Greasy patches, scattered charges: editing an antibody against a copper chaperone

Some protein surfaces offer a binder one obvious handle. This one offers several that pull in different directions. The site mixes exposed methionines and a phenylalanine, which favor greasy contact, with histidines, an arginine and a few acids, which favor polar or charged partners. Between them run strand edges and loops whose backbone can also form hydrogen bonds. A binder has to satisfy all of this at once, without burying a charge that has no partner.

The target is the copper chaperone PCu(A)C from Streptomyces bohaiensis, a member of a family that uses methionine and histidine to hold copper. The binder is an antibody Fv with a heavy chain (HC) and a light chain (LC). Every structure and every binding effect described here was computed by a structure prediction model that scored the interface; nothing was measured, and whether any of these designs really binds is unknown.

Target sequence: MTVSDGRVYRPILDDRQMTALFFTVTNEATAGDELIAVDAGEVGETMFSDHVHLSEGSGRMEMIDSITFAPEQTLAMTAFTQNIMVHLKRPLELGEELDFTLVFRQAGEVRASAVVVRHGE

Starting design: VH: EVQLVESGGGLVQPGGSLRLSCAASGFTSIDSMAHWVRQAPGKGLEWVAGIILENGYTYYADSVKGRFTISADTSKNTAYLQMNSLRAEDTAVYYCAREYHFLGIGIIYWGQGTLVTVSS VL: DIQMTQSPSSLSASVGDRVTITCRASQDVYKLLAWYQQKPGKAPKLLISWASTLQSGVPSRFSGSGSGTDFTLTISSLQPEDFATYYCQQVYSYPYTFGQGTKVEIK

The predicted pose of the binder on its target:
Amino acid sequence: MTVSDGRVYRPILDDRQMTALFFTVTNEATAGDELIAVDAGEVGETMFSDHVHLSEGSGRMEMIDSITFAPEQTLAMTAFTQNIMVHLKRPLELGEELDFTLVFRQAGEVRASAVVVRHGE
Amino acid sequence: EVQLVESGGGLVQPGGSLRLSCAASGFTSIDSMAHWVRQAPGKGLEWVAGIILENGYTYYADSVKGRFTISADTSKNTAYLQMNSLRAEDTAVYYCAREYHFLGIGIIYWGQGTLVTVSS
Amino acid sequence: DIQMTQSPSSLSASVGDRVTITCRASQDVYKLLAWYQQKPGKAPKLLISWASTLQSGVPSRFSGSGSGTDFTLTISSLQPEDFATYYCQQVYSYPYTFGQGTKVEIK
Repeated sequence: MTVSDGRVYRPILDDRQMTALFFTVTNEATAGDELIAVDAGEVGETMFSDHVHLSEGSGRMEMIDSITFAPEQTLAMTAFTQNIMVHLKRPLELGEELDFTLVFRQAGEVRASAVVVRHGE
Repeated sequence: EVQLVESGGGLVQPGGSLRLSCAASGFTSIDSMAHWVRQAPGKGLEWVAGIILENGYTYYADSVKGRFTISADTSKNTAYLQMNSLRAEDTAVYYCAREYHFLGIGIIYWGQGTLVTVSS
Repeated sequence: DIQMTQSPSSLSASVGDRVTITCRASQDVYKLLAWYQQKPGKAPKLLISWASTLQSGVPSRFSGSGSGTDFTLTISSLQPEDFATYYCQQVYSYPYTFGQGTKVEIK
């Protein structure tokens, strides 16, 4: 399991809001795996979401319990894919590097960092 | 500083057409959603339409589906609302709105509103 | 579509009063609920995101609670500048829908 390219948005108006955390995740194994938790420590609490576009101009945010990875699948997270939401407990500074622990059902704990960026960068 | 400025409102007869524009400054993210929200005189807020700037997906209120089209030109940081087959009940102040979205935060930035009056 | 029903439609209160406004969704919207304040002739202002998270610059006398289908906005001690119309909005599913509004007036 390879995790790279971590980015987290700094909220524009309220640094103690929900924000989005993105990684590029590659399941290098020949079996499926599942991201089941992300530990953000003092930065905040995390959950998973998906943005579902349905036909004929309908859609919703879907709160999901985990992100599933097929064998050898790569997911480069964006706001329009499955991603990680963070309910911030403190402000973030642009360029700050933050450490996260990603918990996979099969691969176990994987440490990764993310850089605080402007929204949409 | 983020600013949203609507334009294109005015008086139009039923069945007519009007195009609203919303120019944004200080707001360059393609991960945002542009919205139009309207308010009839003395009435509450009604969400009208939204567009996801990154992928161009659009969403509409049932009351305007088939008559209104939201679009955006990200190179000009401008959203548009094309309003066709206008009816008297479309009379309202139309707000352009922006959010940094997919997180359920809600609408942070609002324009001043532009009045559309549909009457014979 | 998800219907949002606010209660009451209007209320009269005095400065210093505790004010409670409720919002009910026709189906589960989790915590994806925003509250707005609107004064006459002005655009709405976002007060609360995620049912309970205050926006920057919003006075601490405002609070929000709830999840699922039932939500509450509370003003613990009403101030003169709080006389306005308040709206809830679900931000879970398109079309995003507002409640009909609650007008808070001087008693």

Residues are numbered sequentially along each chain. On the target, M18, M47, M61, M63 and M85 supply much of the greasy surface, F80 sits in a loop, and R60 and E62 flank M61 on a strand. Each candidate below was compared with the incumbent, the best design up to that point.

The first candidate combined HC I52S, in CDR-H2, with LC S93K, in CDR-L3. Its predicted affinity was lower, so the incumbent stayed. I52 had packed on the target's F80, and the smaller, polar S52 still touched it. S93 had made a side-chain hydrogen bond to the backbone of G59; K93 gave that up and lay against R60. Two positive charges side by side probably repel, though the pair of edits was not separated.

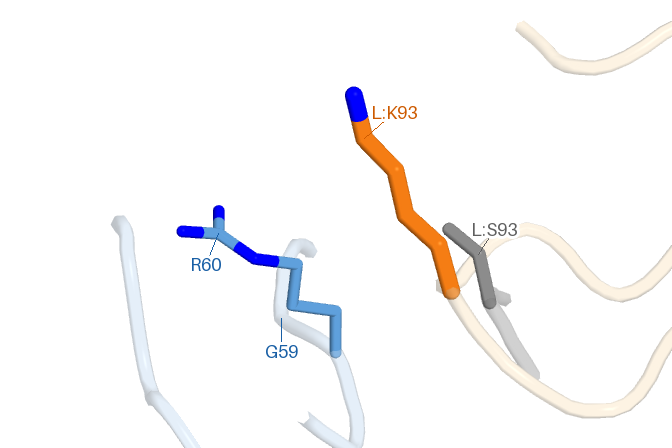
Close-up of LC S93K, with the old side chain in gray, the new one in orange and target residues G59 and R60 in blue. Dashes in these pictures mark polar contacts in a single prediction; the text counts only contacts that most of the models share.

Next came HC Y59W, in CDR-H2, with HC I105E, in CDR-H3. Together they were predicted to impair binding, and the incumbent was kept. Y59 had hydrogen-bonded to H53 and packed on H53, G57 and S58. W59 left H53, covered G57, S58 and G59, and bonded to the backbone of S58. I105 had made only marginal contact with M18, whereas E105 formed a salt bridge with the target's R16. The whole pose shifted, and the contacts do not show which change was costly.

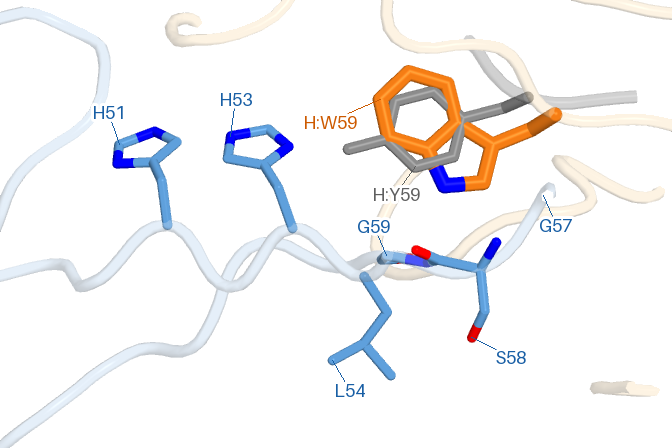
Close-up of HC Y59W near target residues H53, G57, S58 and G59.

HC F102R, in CDR-H3, was predicted to be tolerated, with no real change, and was not carried forward. F102 had packed on A79. R102 reached H51 and M61 instead, and its side chain hydrogen-bonded to the backbone of A79 and T81. Those new polar bonds may have offset the lost aromatic contact.

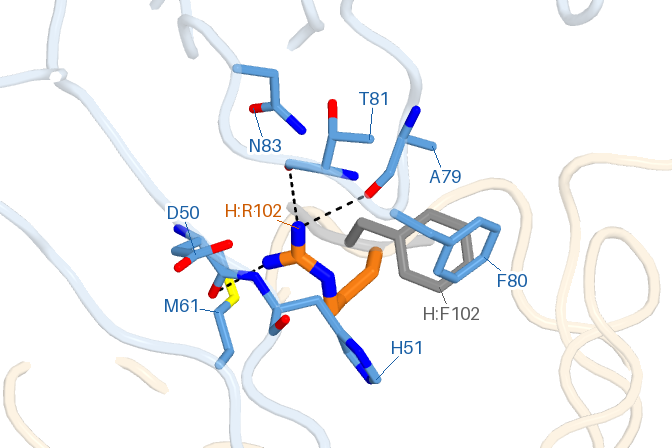
Close-up of HC F102R near target residues H51, M61, A79 and T81.

HC N55S, in CDR-H2, left predicted affinity about where it was, and the incumbent stood. Neither N55 nor S55 held a steady contact with the target, so there was probably little to lose. Elsewhere, LC Y94 lost its hydrogen bond to H51 while LC W50 picked up M63.

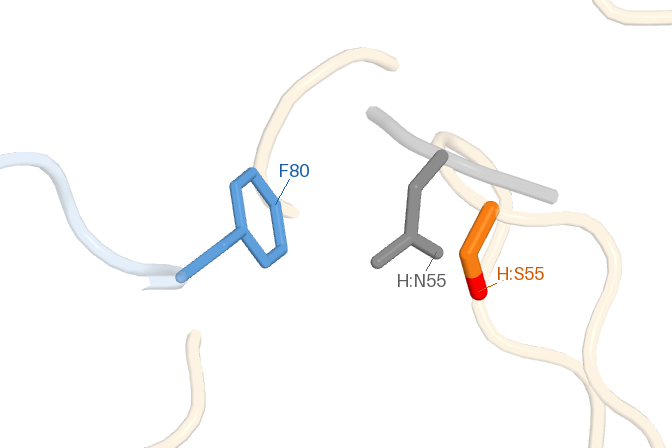
Close-up of HC N55S, with target residue F80 drawn.

Two more CDR-H2 edits, HC E54D and HC Y57R, were tried together and gave lower predicted affinity; the incumbent remained. D54 still packed on F80, as E54 had, and R57 still packed on H53, as Y57 had. LC Y92 even gained a hydrogen bond to R60. The contacts therefore do not explain the drop.

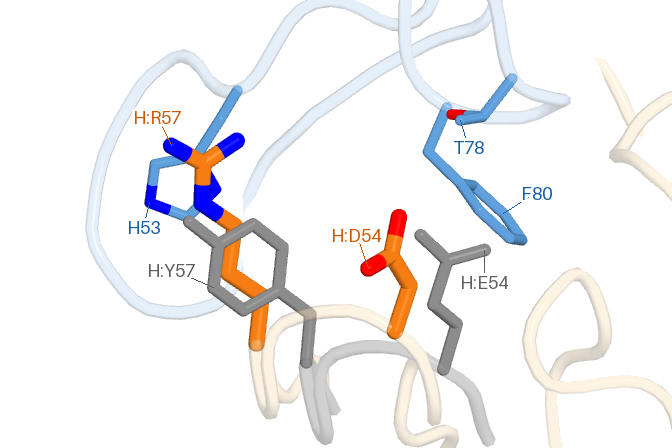
Close-up of HC E54D and HC Y57R near target residues H53, T78 and F80.

LC S93G, in CDR-L3, was predicted to be neutral, and the incumbent did not change. Glycine has no side chain to make the old hydrogen bond to the backbone of G59, and it came only marginally near G59 and R60. That bond was probably worth little on its own, which makes its loss an unlikely reason for the poor showing of the candidate with K93.

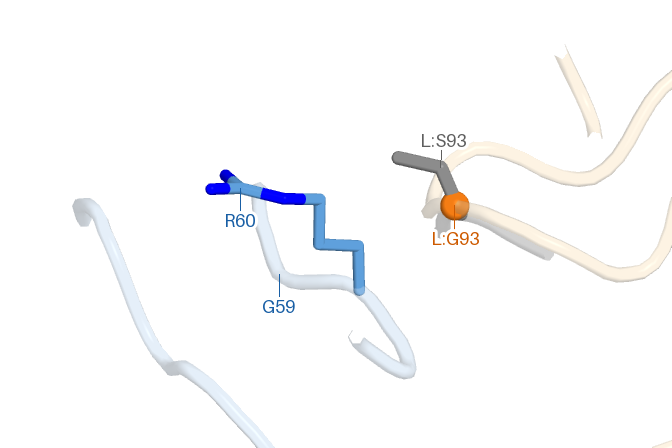
Close-up of LC S93G near target residues G59 and R60.

The following candidate joined HC S29D, in CDR-H1, to HC G104K, in CDR-H3. The combination was predicted to be damaging and was dropped. S29 had only grazed H119 and G120, and D29 held no steady contact. G104 had been near M61, and K104 packed on it. A charged lysine is a doubtful partner for a greasy methionine, but the two edits cannot be told apart.

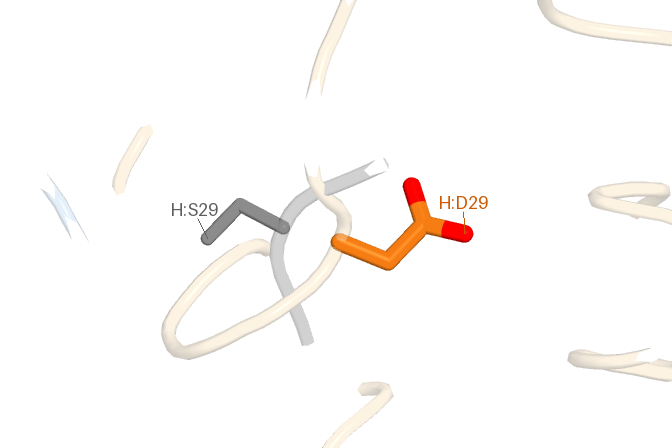
Close-up of HC S29D, with the old binder laid onto the new pose and no target residue close enough to be drawn.

HC Y59G, in CDR-H2, and LC Y94N, in CDR-L3, removed two tyrosines at once. Predicted affinity barely moved, and the incumbent held its place. G59 lost every steady contact that Y59 had made. N94 lost the side-chain hydrogen bond to H51, and its backbone pairing moved from G59 to S58. The pose shifted, and HC Y57 left H53 to pack on L54 and G57 and to hydrogen-bond to the backbone of G57. Those new contacts may have made up for the missing ones.

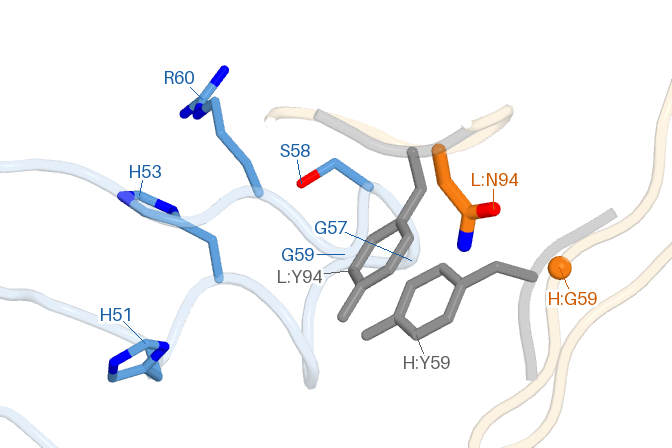
Close-up of LC Y94N and HC Y59G near target residues H51, H53, G57, S58 and G59.

HC Y100F, in CDR-H3, was paired with LC T53N, in CDR-L2. This candidate was predicted to improve binding and became the incumbent. F100 packed on I12 and H119 just as Y100 had. The tyrosine's hydroxyl had no hydrogen bond to the target, so trading it for a plain ring may suit this greasy contact. T53 had hydrogen-bonded to H87, while N53 only skimmed Q17 and M18. The share of each edit is unknown.

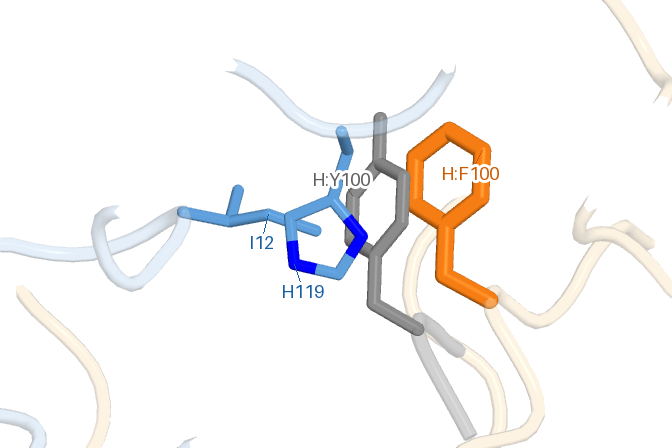
Close-up of HC Y100F near target residues I12 and H119.

On that new background, LC Y92R, in CDR-L3, was predicted to be advantageous and was carried forward. Y92 had packed on R60 and M61 and paired with M61 backbone to backbone. R92 kept the pairing, added a side-chain hydrogen bond to the backbone of M61, and formed a salt bridge with E62. LC Y30 also hydrogen-bonded to E62. R92 sits close to the like-charged R60, but the attraction to E62 probably outweighs that.

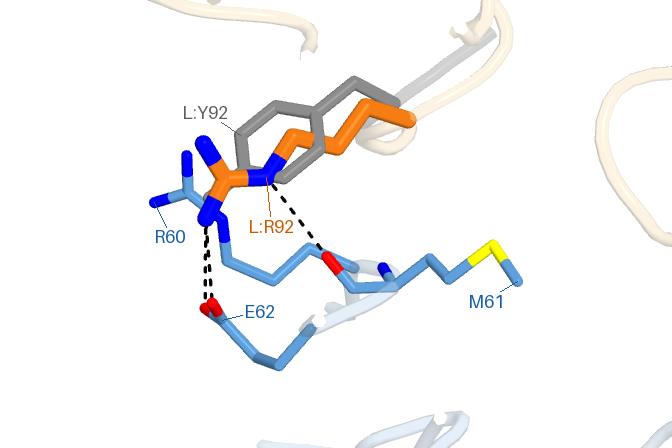
Close-up of LC Y92R near target residues R60, M61 and E62.

LC Q55V, in CDR-L2, made no clear difference to predicted affinity, so the incumbent stayed. Q55 packed on L13, and so did V55. With the same contact kept, a similar result is unsurprising.

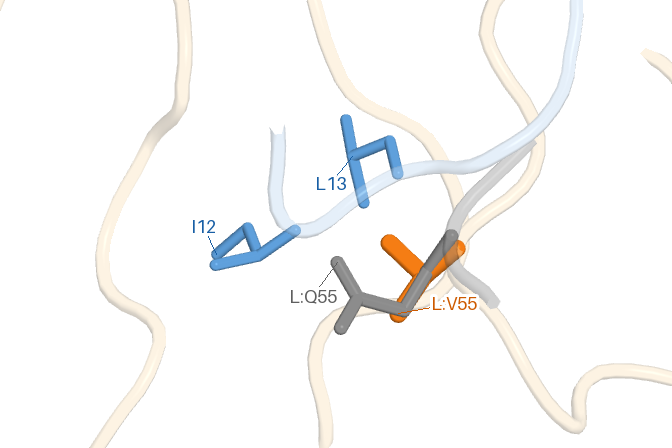
Close-up of LC Q55V near target residues I12 and L13.

HC E54Y, in CDR-H2, and LC Y94M, in CDR-L3, came as a pair. Predicted affinity was higher, and the candidate became the incumbent. E54 had hydrogen-bonded to T78 and packed on T78 and F80; Y54 kept only F80. An uncharged, largely greasy side chain probably suits F80 better than an acid. M94 kept the backbone pairing with G59 but lost Y94's side-chain contacts with H51 and G59. Neither edit was tested alone.

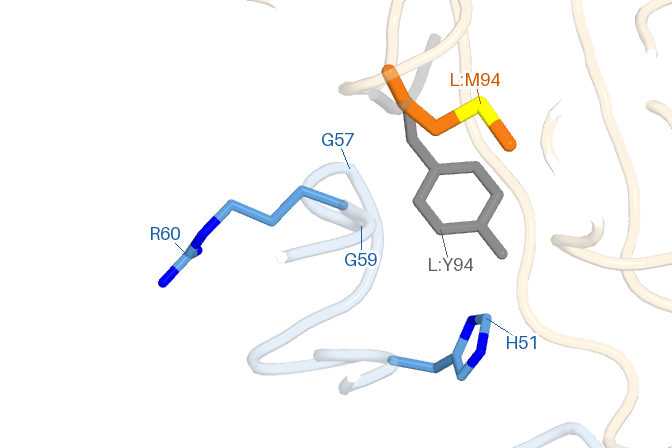
Close-up of LC Y94M near target residues H51, G57, G59 and R60.

HC E99G, in CDR-H3, was also predicted to improve binding, and it was kept. Neither E99 nor G99 held a steady contact with the target, so any benefit must be indirect. Around it, HC I52 gained L54, and HC Y57 moved from H53 to S55 and E56, while HC Y59 lost its hydrogen bond to H53. These shifts do not explain the gain.

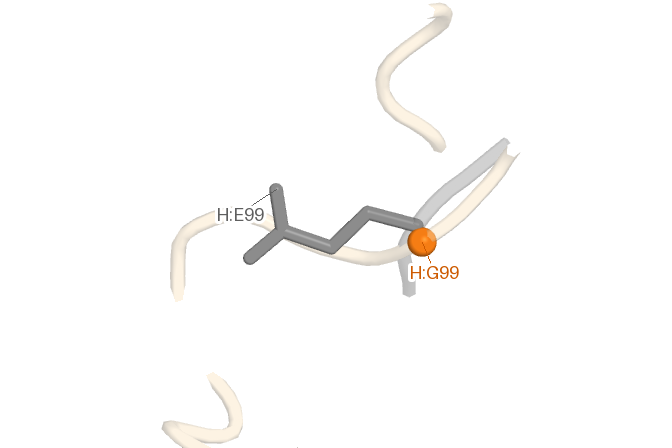
Close-up of HC E99G, with no target residue close enough to be drawn.

Two arginines followed: HC S29R, in CDR-H1, and HC Y59R, in CDR-H2. Predicted affinity fell, and the incumbent was retained. R29 did gain contact with H119, including a hydrogen bond to its backbone. Y59 had by now hydrogen-bonded to the backbone of S55 and packed on S55, G57 and S58; R59 reached only G57. Nearby, HC T58 lost its hydrogen bonds to E56 and its backbone pairing with G57, a likely part of the cost.

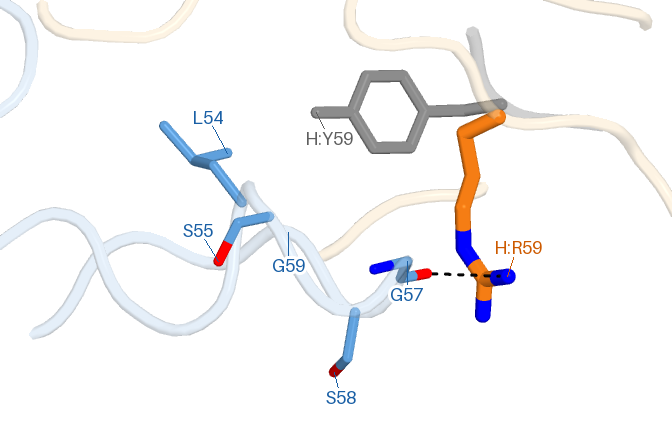
Close-up of HC Y59R near target residues S55, G57 and S58.

HC Y54I, back in CDR-H2, was predicted to be tolerated, no better and no worse than the incumbent, which stayed. I54 packed on F80 as Y54 had. Greasy contact there probably does not require an aromatic ring.

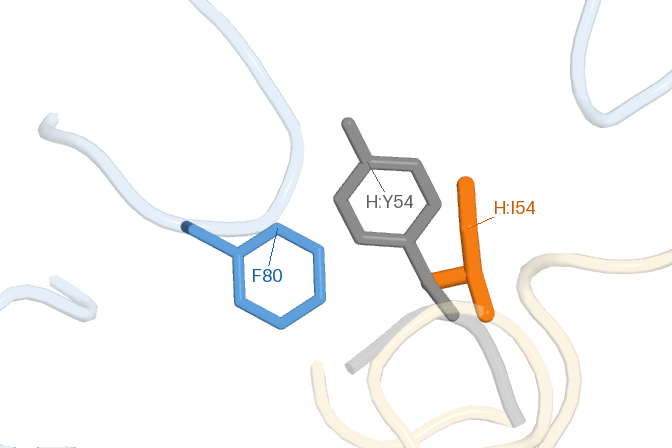
Close-up of HC Y54I near target residue F80.

HC Y54L, at the same position, likewise left predicted affinity about level, and Y54 was kept. L54 also packed on F80, consistent with the same reading.

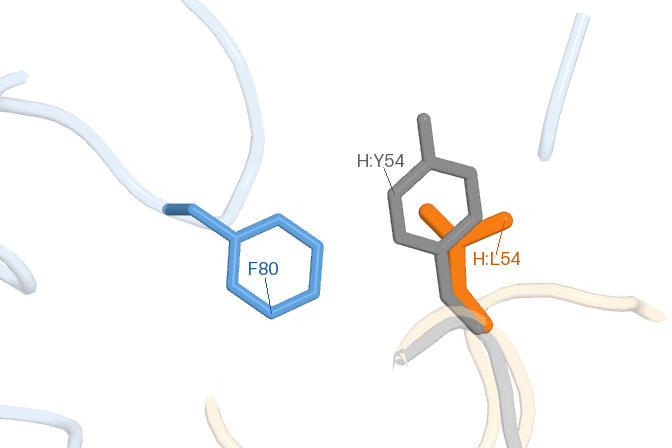
Close-up of HC Y54L near target residue F80.

LC R92F, in CDR-L3, was predicted to be severely damaging, and the incumbent stayed. F92 packed on R60 and kept the backbone pairing with M61, but the salt bridge to E62 was gone. As this was a single edit, the large loss belongs to replacing the arginine, most likely because E62 lost its charged partner. Some heavy-chain contacts moved too, with Y57 returning to H53.

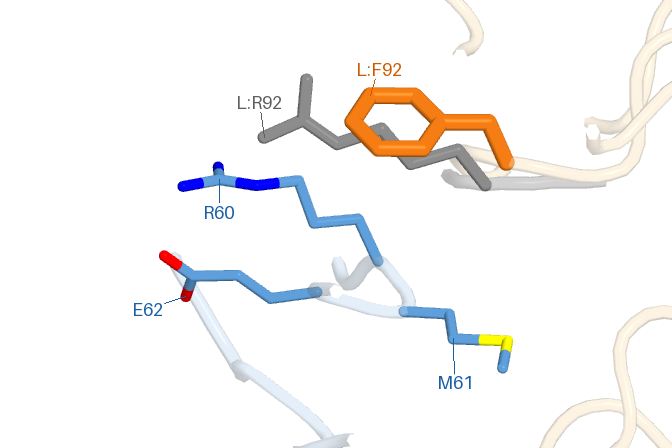
Close-up of LC R92F near target residues R60, M61 and E62.

The best design overall is therefore the incumbent that carries HC E54Y, E99G and Y100F with LC T53N, Y92R and Y94M. Its predicted affinity is far higher than that of the starting design.

Final design: VH: EVQLVESGGGLVQPGGSLRLSCAASGFTSIDSMAHWVRQAPGKGLEWVAGIILYNGYTYYADSVKGRFTISADTSKNTAYLQMNSLRAEDTAVYYCARGFHFLGIGIIYWGQGTLVTVSS VL: DIQMTQSPSSLSASVGDRVTITCRASQDVYKLLAWYQQKPGKAPKLLISWASNLQSGVPSRFSGSGSGTDFTLTISSLQPEDFATYYCQQVRSMPYTFGQGTKVEIK

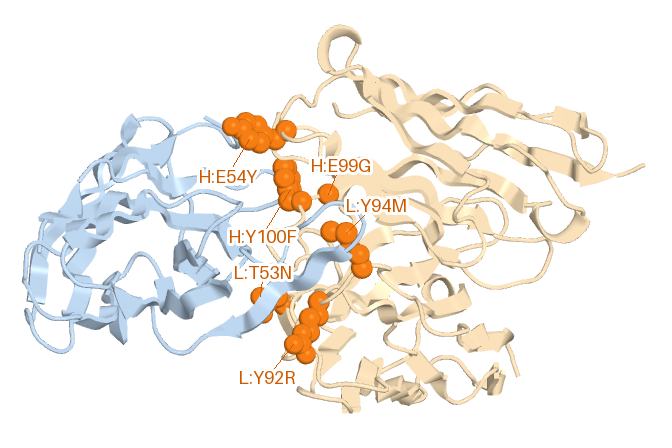
The whole final complex, with the target in pale blue, the binder in pale orange and the side chains that differ from the start as orange spheres.

What does this target want from a binder? The clearest preference in the predictions is for arginine at LC 92, where it can pair with E62 while the backbone holds M61. Tyrosine ranked lower there, and phenylalanine far lower.

F80 favors greasy neighbors. At HC 54, tyrosine, isoleucine and leucine scored alike, and the change from glutamate came with a gain, though alongside another edit. HC I52 also packs there, and its one polar replacement sat in a losing pair. At HC 100, an aromatic ring covers I12 and H119, with phenylalanine arriving in a winning pair. LC W50 and L32 lie over the methionines, but neither was varied.

HC 59 is less certain. Tryptophan and arginine appeared in losing pairs, yet glycine was tolerated in another, so tyrosine is a reasonable choice rather than a proven need. HC 55, LC 93 and LC 55 accepted small or neutral replacements.

The predictions advise caution with added charge that lacks a good partner: lysine at LC 93 beside R60, lysine at HC 104 against M61, and either charge at HC 29 all came in losing pairs. A new contact is no guarantee either, since several losing candidates gained some. What the predictions favor is greasy side chains over F80 and I12, and a positive charge placed where it meets E62.